The target is a hydrolase from Bacillota.

Target sequence: MLKLFDYINIPRLTNDFKTDIKKMYVQNNKQNVFEHVENVAAMNVEIANMFGLDINLCEVSAYCHDIAAIIRPIDMLNYVKDQNLYLDASEEQHPFLLHQRFSAMITKEIFKINDEKILSAIMHHTTLKANPSRYDMALFVADKLAWDQGGTPPFYQIVKNSLNESLDLASLAYIDFIFTNNMILSPHKWLSDAYQWLKEYVLHNKS

Starting nanobody, numbered sequentially along the chain rather than by an antibody scheme: EVQLVESGGGLVQAGGSLRLSCVASGILVSLVVMAWYRQPPGNERDWVATITFRGTIYADSVKGRFTVSRDNAKNTLYLQMNSLEPEDTATYYCWDFLREIWGQGTLVTVSS

Computed backbone of the complex, before any changes:
């Protein structure tokens, strides 16, 4: 897959994952994305500690989640069309949304990481999915809370407060903010499915 | 490639007005939620306003004085700033919610 993008520099892998993943971002002029990724990794490890999740799985999924930033969004869109792969209407309108799918492919193909919890979390880190795993929700929430630009976004406090209760409530708080405030004109189907599933799940699982 | 370019900043006396522009390329301003933030000298970036598909939300400190609008034909977001105070001195940034992309900023200085 990456060989079709001649501008991408793939480093020689050394079996030292943290060194290799950093090289992948930096050698492709994405040092600023790597800095964001480090913040997300720190947050996802914190969430893993809060909820008793596998720290290594959470850290690895965070480091990999934005690796497709090295690919131009239009090139991702053209690849999906040329291969006749599934394409959501929101992905056609906003090709950058494909980065979650391509990051999962890079993680599997280049870094040889086949753990389905890691791959699923990366694949759904922007949109989530219906019936998400705890790892899906952890990375999803970590990505929203790892705010490093100053001036917290309007959803920040409600997501952070909800996280003190559960991953499901934190995920729902973000998605509910998105739909209630019409933050996205044409939501990705996976985001809509996640919203419906979480509303029903939370309703049925009051404690 | 998505780019946001702010302009219209400058020096203005207290009580004056300025209109800031954010010209977008690589996206359509009509299809995304956008915001204005500002960074006072030596301080953290503060939220100013967000234009959503439901309407515009303003920070309390600017409500009634600042107005956000769009010009879809020019693919431009505007911030109209009236009744400016020295406390409004900052670098102003536009921001794309979905992509989390910032512009380079435009400096507004409000003198006494």
């Amino acid at each position: 897959m990456l060989k079709l993008f001649d501008y991408i520099n793939i480093p020689r892998l050394t079996n030292d994952f943290k060194t290799d993943i950093k090289k992948m971002y930096v050698q492709n002029n994405k040092q600023n994305v790597f800095e964001h990724v480090e913040n997300v990794a720190a947050m996802n490890v914190e969430i893993a500690n809060m909820f008793g999740l596998d720290i290594n799985l959470c850290e690895v999924s965070a480091y990999c989640h934005d690796i497709a930033a090295i690919i131009r969004p239009i090139d991702m869109l053209n690849y999906v069309k040329d291969q006749n792969l599934y394409l959501d209407a929101s992905e056609e309108q906003h090709p950058f949304l494909l980065h979650q799918r391509f990051s999962a492919m890079i993680t599997k193909e280049i870094f040889k990481i086949n753990d389905e919890k890691i791959l699923s979390a990366i694949m759904h880190h922007t949109t989530l999915k219906a019936n998400p795993s705890r790892y899906d929700m952890a990375l999803f929430v970590a990505d929203k809370l790892a705010w490093d630009q100053g001036g917290t976004p309007p959803f920040y406090q409600i997501v952070k407060n909800s996280l003190n209760e559960s991953l499901d409530l934190a995920s729902l708080a973000y998605i509910d903010f998105i739909f209630t405030n019409n933050m996205i004109l044409s939501p990705h189907k996976w985001l809509s499915d996640a919203y419906q599933w979480l509303k029903e799940y939370v309703l049925h699982n009051k404690s | 490639e998505v780019q946001l370019v702010e302009s219209g900043g400058g020096l203005v006396q207290a009580g004056g007005s300025l209109r800031l522009s954010c010209v977008a390329s690589g996206i359509l301003v009509s299809l995304v939620v956008m915001a204005w933030y500002r960074q006072p000298p030596g301080n953290e970036r503060d939220w100013v306003a967000t234009i959503t598909f439901r309407g515009t939300i303003y920070a309390d400190s600017v409500k009634g004085r600042f107005t956000v609008s769009r010009d879809n034909a020019k693919n431009t977001l505007y911030l109209q700033m009236n009744s400016l105070e020295p406390e409004d001195t900052a670098t102003y940034y536009c921001w794309d919610f979905l992509r989390e992309i910032w512009g380079q900023g435009t400096l507004v200085t409000v003198s006494s």

All structures and binding outcomes here are computational predictions, and none has been measured.

The first variant made two substitutions in the binder, Leu31→Pro in CDR1 and Phe53→Gly in CDR2, and the outcome was a large decline in predicted binding. Leu31 had only grazed the target's Gln93, His94 and Leu185. Phe53 had lain against the target loop from Asn182 to Leu185, with a backbone-to-backbone hydrogen bond to Asn182. The variant could not be placed reliably on the target. Losing the aromatic ring is a plausible cause, though proline may also have distorted CDR1. The starting design remained the parent.

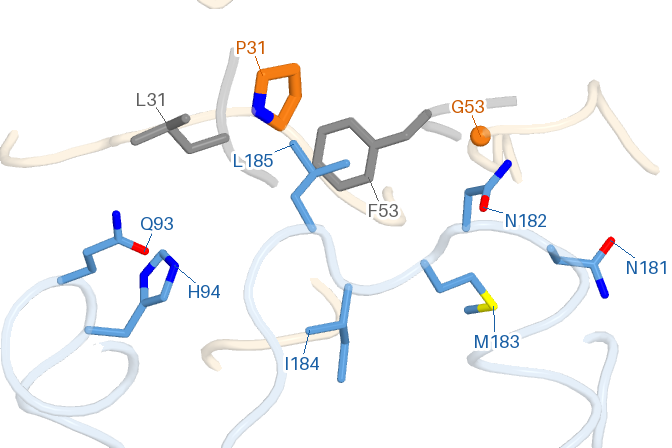
Phe53→Gly and Leu31→Pro near target residues Gln93, His94 and Asn181 to Leu185, with old side chains in gray, new ones in orange and the target in blue. In every panel, a dashed line is a polar contact in that particular model; some don't hold up in repeat predictions, and the text doesn't count them.

With Thr50→Gly and Arg54→Ile, both in CDR2, predicted binding weakened sharply. Thr50 had brushed the target's Met183, while Arg54 had hydrogen-bonded to the backbone of Thr180 and rested on Asn182. No dependable binding arrangement emerged. Isoleucine's side chain may be a poor match for that polar patch, and glycine may have loosened the strand beneath the loop. Neither was kept.

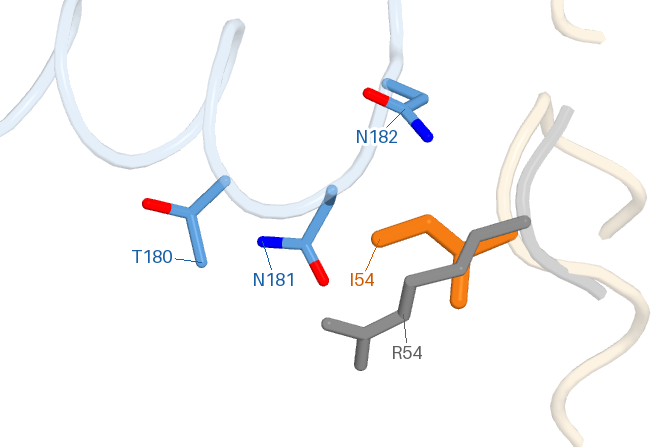
Arg54→Ile laid onto the parent's pose, beside target residues Thr180, Asn181 and Asn182.

I'd call Leu28→Ser in CDR1 with Ile57→Leu in CDR2 a predicted winner for binding. Position 28 made no lasting contact with the target before or after. At position 57, isoleucine had just reached the target's Asn181, whereas leucine settled against Phe177. Leucine branches farther from the backbone, which may have helped it meet that ring, although the pair was only tried together. This variant became the parent.

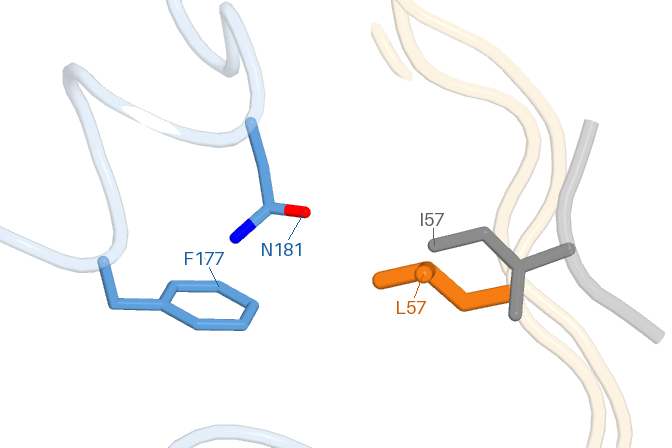
Ile57→Leu with target residues Phe177 and Asn181.

The variant with Phe53→Tyr in CDR2 and Arg99→Phe in CDR3 was a drop, with much weaker predicted binding. Phe53 had covered the target's Asn182 to Leu185, and Arg99 had hydrogen-bonded to His94 and leaned on Phe96. The model was too uncertain to show new contacts. Tyrosine's hydroxyl might be awkward against the largely nonpolar loop, and phenylalanine could not replace arginine's hydrogen bond, so either could have contributed.

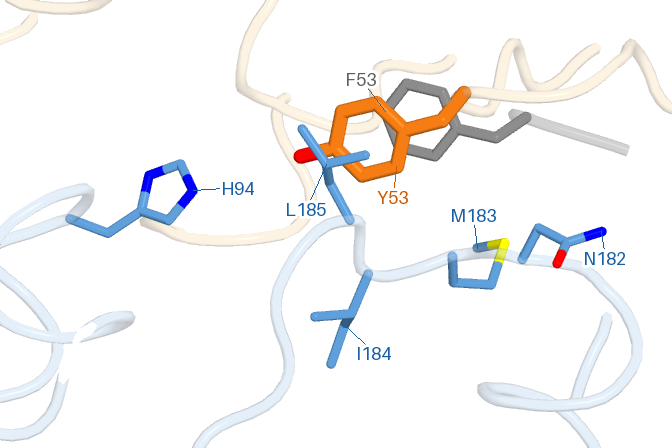
Phe53→Tyr with target residues His94 and Asn182 to Leu185.

Next came two neighboring CDR3 substitutions, Leu98→Phe and Arg99→Leu, and predicted binding fell steeply. In the starting design, both original side chains had contacted the target's His94 and Phe96. This variant found no convincing position on the target. A rigid ring might have crowded position 98, while leucine removed all hydrogen-bonding ability from the side chain at 99. The parent stood.

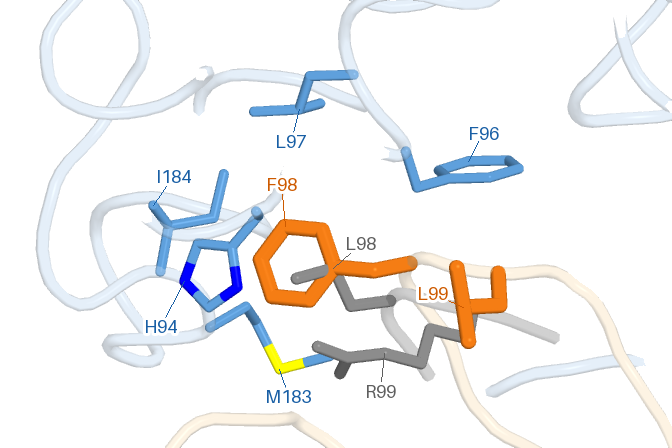
Leu98→Phe and Arg99→Leu near target residues His94, Phe96, Leu97, Met183 and Ile184.

With Phe53→Trp and Arg54→Tyr in CDR2, modelled binding became far weaker. The parent had used these residues to hold the target's Asn181 to Leu185 stretch and to hydrogen-bond to the Thr180 backbone. The variant's placement was again unreliable. Two bulky rings side by side may have been more than this closely fitted loop could accommodate, and both were discarded.

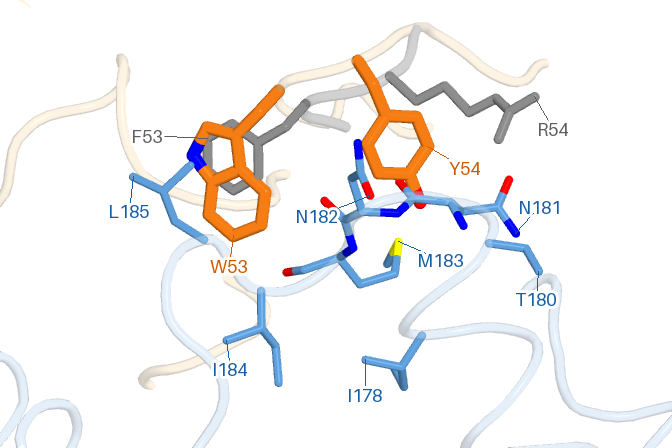
Phe53→Trp and Arg54→Tyr laid onto the parent's pose, with target residues Ile178 and Thr180 to Leu185.

I'd count Gly55→Lys in CDR2 a winner for predicted binding. Glycine had made no consistent contact. Lysine hydrogen-bonded to the target's Thr180 backbone and to Asn181, and also lay along Asn181. Those residues end a helix, where exposed backbone carbonyls generally welcome a positive side chain.

Meanwhile, the binder's Arg54 gave up its contacts with Thr180 and Asn181, and Phe53 stopped packing against Asn182. Lysine seems to have taken over arginine's job from a better position. As the only substitution, it earned the credit and was carried forward.

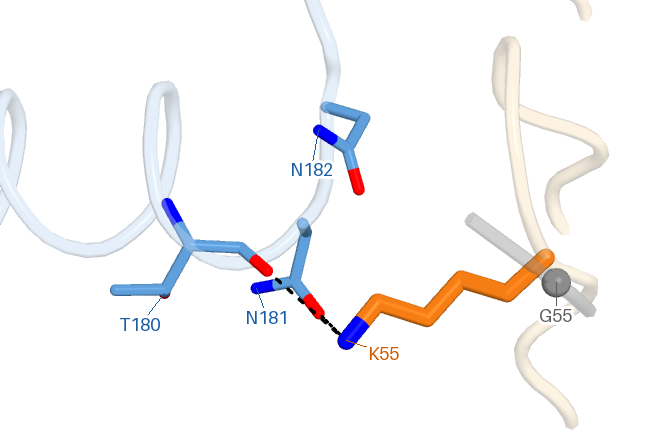
Gly55→Lys with target residues Thr180, Asn181 and Asn182.

The variant with Arg54→Lys in CDR2 and Arg99→His in CDR3 was a keeper, predicted to bind better. Lys54 rested on the target's Asn182 and His99 on Phe96, just as the arginines had in the parent. Elsewhere, the binder's Phe53 regained Asn182, and framework residue Arg45 replaced Glu44 against the target's Gly150. These small shifts do not clearly explain the gain. Both substitutions joined the parent.

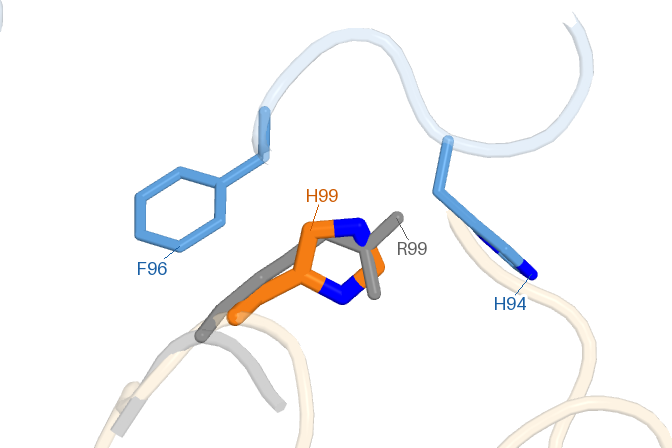
Arg99→His with target residues His94 and Phe96.

The binder then received Lys55→Asn in CDR2 and Phe97→Val in CDR3, and the outcome was a large predicted decline. Asn55 still touched the target's Asn181 and hydrogen-bonded to Asn182, but lysine's bonds to Thr180 and Asn181 were gone. Phe97 had packed against the target's Ile178 and Met183, while valine made no steady contact.

The binder's Thr52 gained a hydrogen bond to the Asn182 backbone, and Phe53 lost its packing on that residue. Both new side chains were probably too short, and the new hydrogen bonds evidently did not compensate. The variant was set aside.

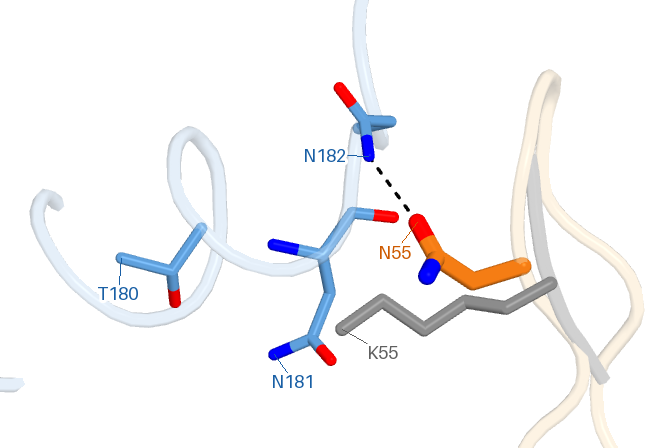
Lys55→Asn with target residues Thr180, Asn181 and Asn182.

With Leu31→Tyr in CDR1, predicted binding held about steady. Leucine had skimmed the target's His94 and Leu185, and tyrosine sat more firmly against Leu185. This position appeared to have room for a ring, but the added contact brought no clear benefit, so the parent kept leucine.

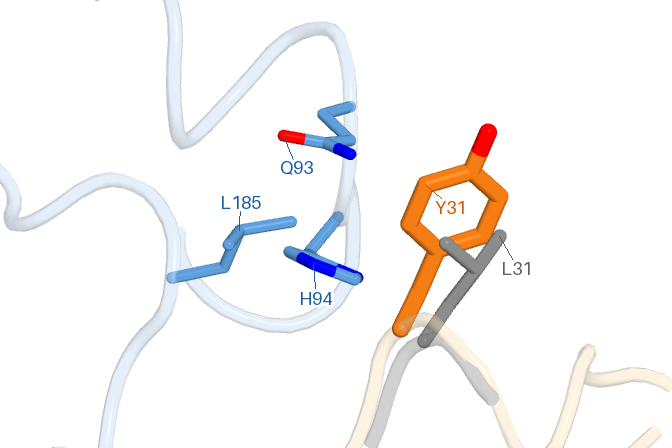
Leu31→Tyr with target residues Gln93, His94 and Leu185.

I'd call Lys55→Gly in CDR2 with His99→Tyr in CDR3 a loser for predicted binding, by a wide margin. Tyr99 stayed on the target's Phe96 and added a hydrogen bond to His94, but Gly55 lost all of lysine's contacts with Thr180 and Asn181. The binder's Lys54 stepped in at those two residues, and Glu44 returned to Gly150.

Since lysine at 55 had helped on its own, its removal is the likelier cause, and a neighboring lysine seems not to have been an adequate replacement. Tyrosine's own effect remained unknown, and the parent was unchanged.

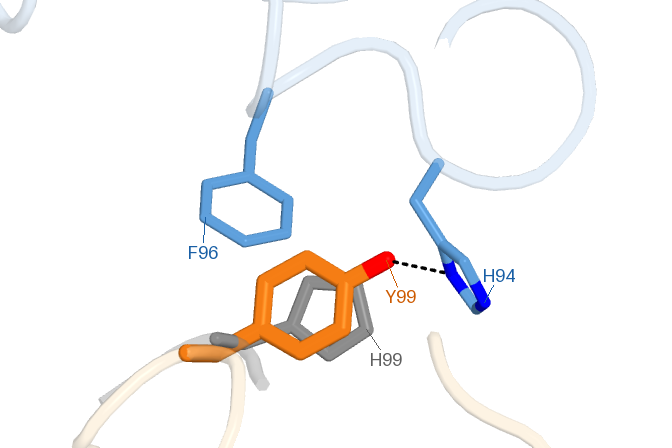
His99→Tyr with target residues His94 and Phe96.

The variant with Lys54→Thr in CDR2 and Leu98→Asn in CDR3 was a drop, predicted to bind worse. Thr54 stayed against the target's Asn182 and added a hydrogen bond to it. Asn98 lost leucine's packing on His94 and only grazed Phe96 and Met183. The binder's Glu100 picked up Phe96, while Arg45 left Gly150. A polar amide probably covered the histidine ring less well than leucine, though losing the charge at 54 may also have mattered.

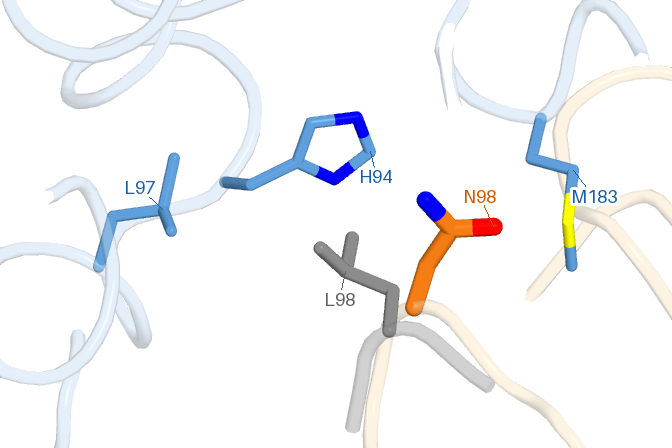
Leu98→Asn with target residues His94, Leu97 and Met183.

Two CDR2 substitutions followed, Phe53→Gly and Leu57→Gln, with a large decline in predicted binding. In this parent, Leu57 made only glancing contact with the target's Phe177 and Asn181, whereas Phe53 still spanned Asn182 to Leu185. The variant had no trustworthy placement and was rejected. Glycine at 53 had now accompanied this result with two different partners, which points toward the missing ring without isolating it.

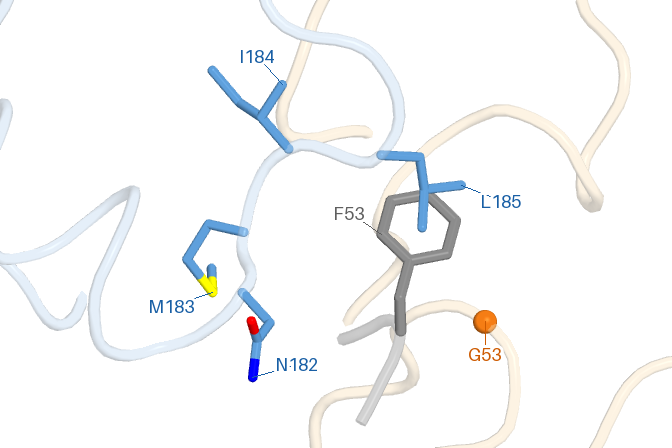
Phe53→Gly with target residues Asn182, Met183, Ile184 and Leu185.

With Val33→Glu alone, in CDR1, predicted binding weakened drastically. Valine had sat against the target's Met183, and with glutamate no credible binding arrangement was found. The likely problem was a longer, charged side chain pressed against methionine, where it would shed water without gaining a charged partner. Valine stayed.

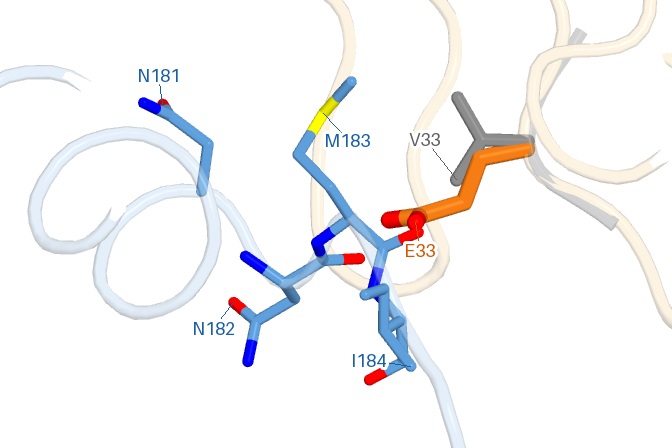
Val33→Glu laid onto the parent's pose, with target residues Asn181 to Ile184.

I'd rate Val33→Ala in CDR1 with Leu98→Ile in CDR3 a predicted winner. Alanine kept valine's contact with the target's Met183, and isoleucine kept leucine's with His94. The binder's Phe97 also gained contact with Ile184. Trimming one nonpolar side chain and reshaping another may have let the surfaces sit closer, though neither substitution was tried alone. Both were kept.

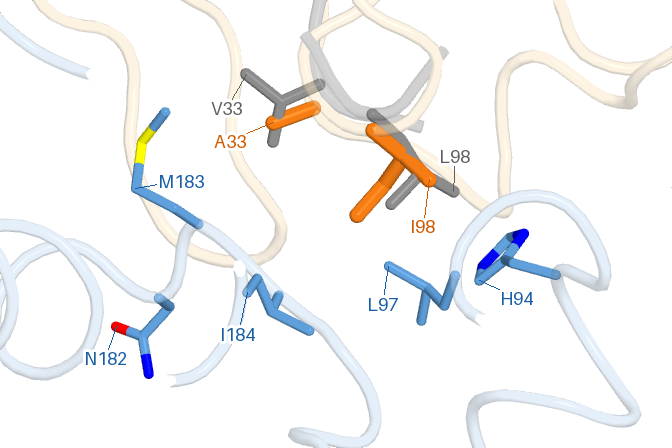
Leu98→Ile and Val33→Ala with target residues His94, Leu97 and Asn182 to Ile184.

That variant was the best overall, with a confidently modelled interface and far better predicted binding than the start. It carried Leu28→Ser, Val33→Ala, Arg54→Lys, Gly55→Lys, Ile57→Leu, Leu98→Ile and Arg99→His.

Final sequence: EVQLVESGGGLVQAGGSLRLSCVASGISVSLVAMAWYRQPPGNERDWVATITFKKTLYADSVKGRFTVSRDNAKNTLYLQMNSLEPEDTATYYCWDFIHEIWGQGTLVTVSS

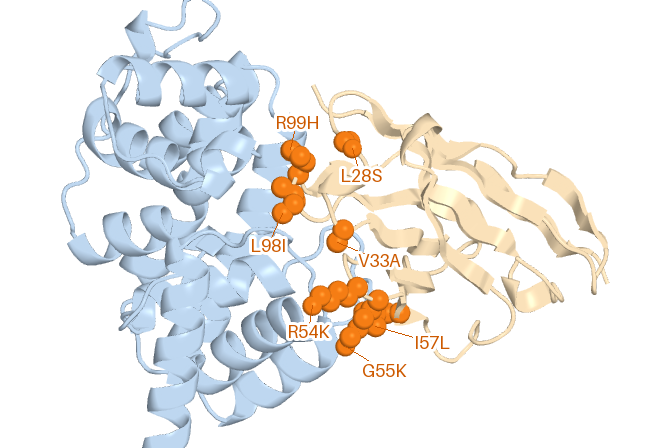
The whole final complex, with the target in pale blue, the binder in pale orange and side chains that differ from the start as orange spheres.

The predictions favor a binder that surrounds the target's Met183 and its neighbors with well-fitted nonpolar groups. That means phenylalanine at binder position 53 along Asn182 to Leu185, phenylalanine at 97 against Ile178, Met183 and Ile184, and a small nonpolar residue at 33. At the polar edge formed by the target's Thr180 to Asn182, they favor a long, positive lysine at 55, supported by Thr52 and Lys54. Against the target's His94 and Phe96, they favor an aliphatic residue at 98, with histidine at 99 in the best design.

The binder's Tyr37, Trp95 and Trp102 also contacted the target's Trp147, and its Glu100 sat near the like-charged Asp143, but none of these was varied. The clearest thing to avoid is glutamate at 33. Paired substitutions also argue, less directly, against replacing Phe53, shortening Lys55 or Phe97, and making position 98 polar or aromatic.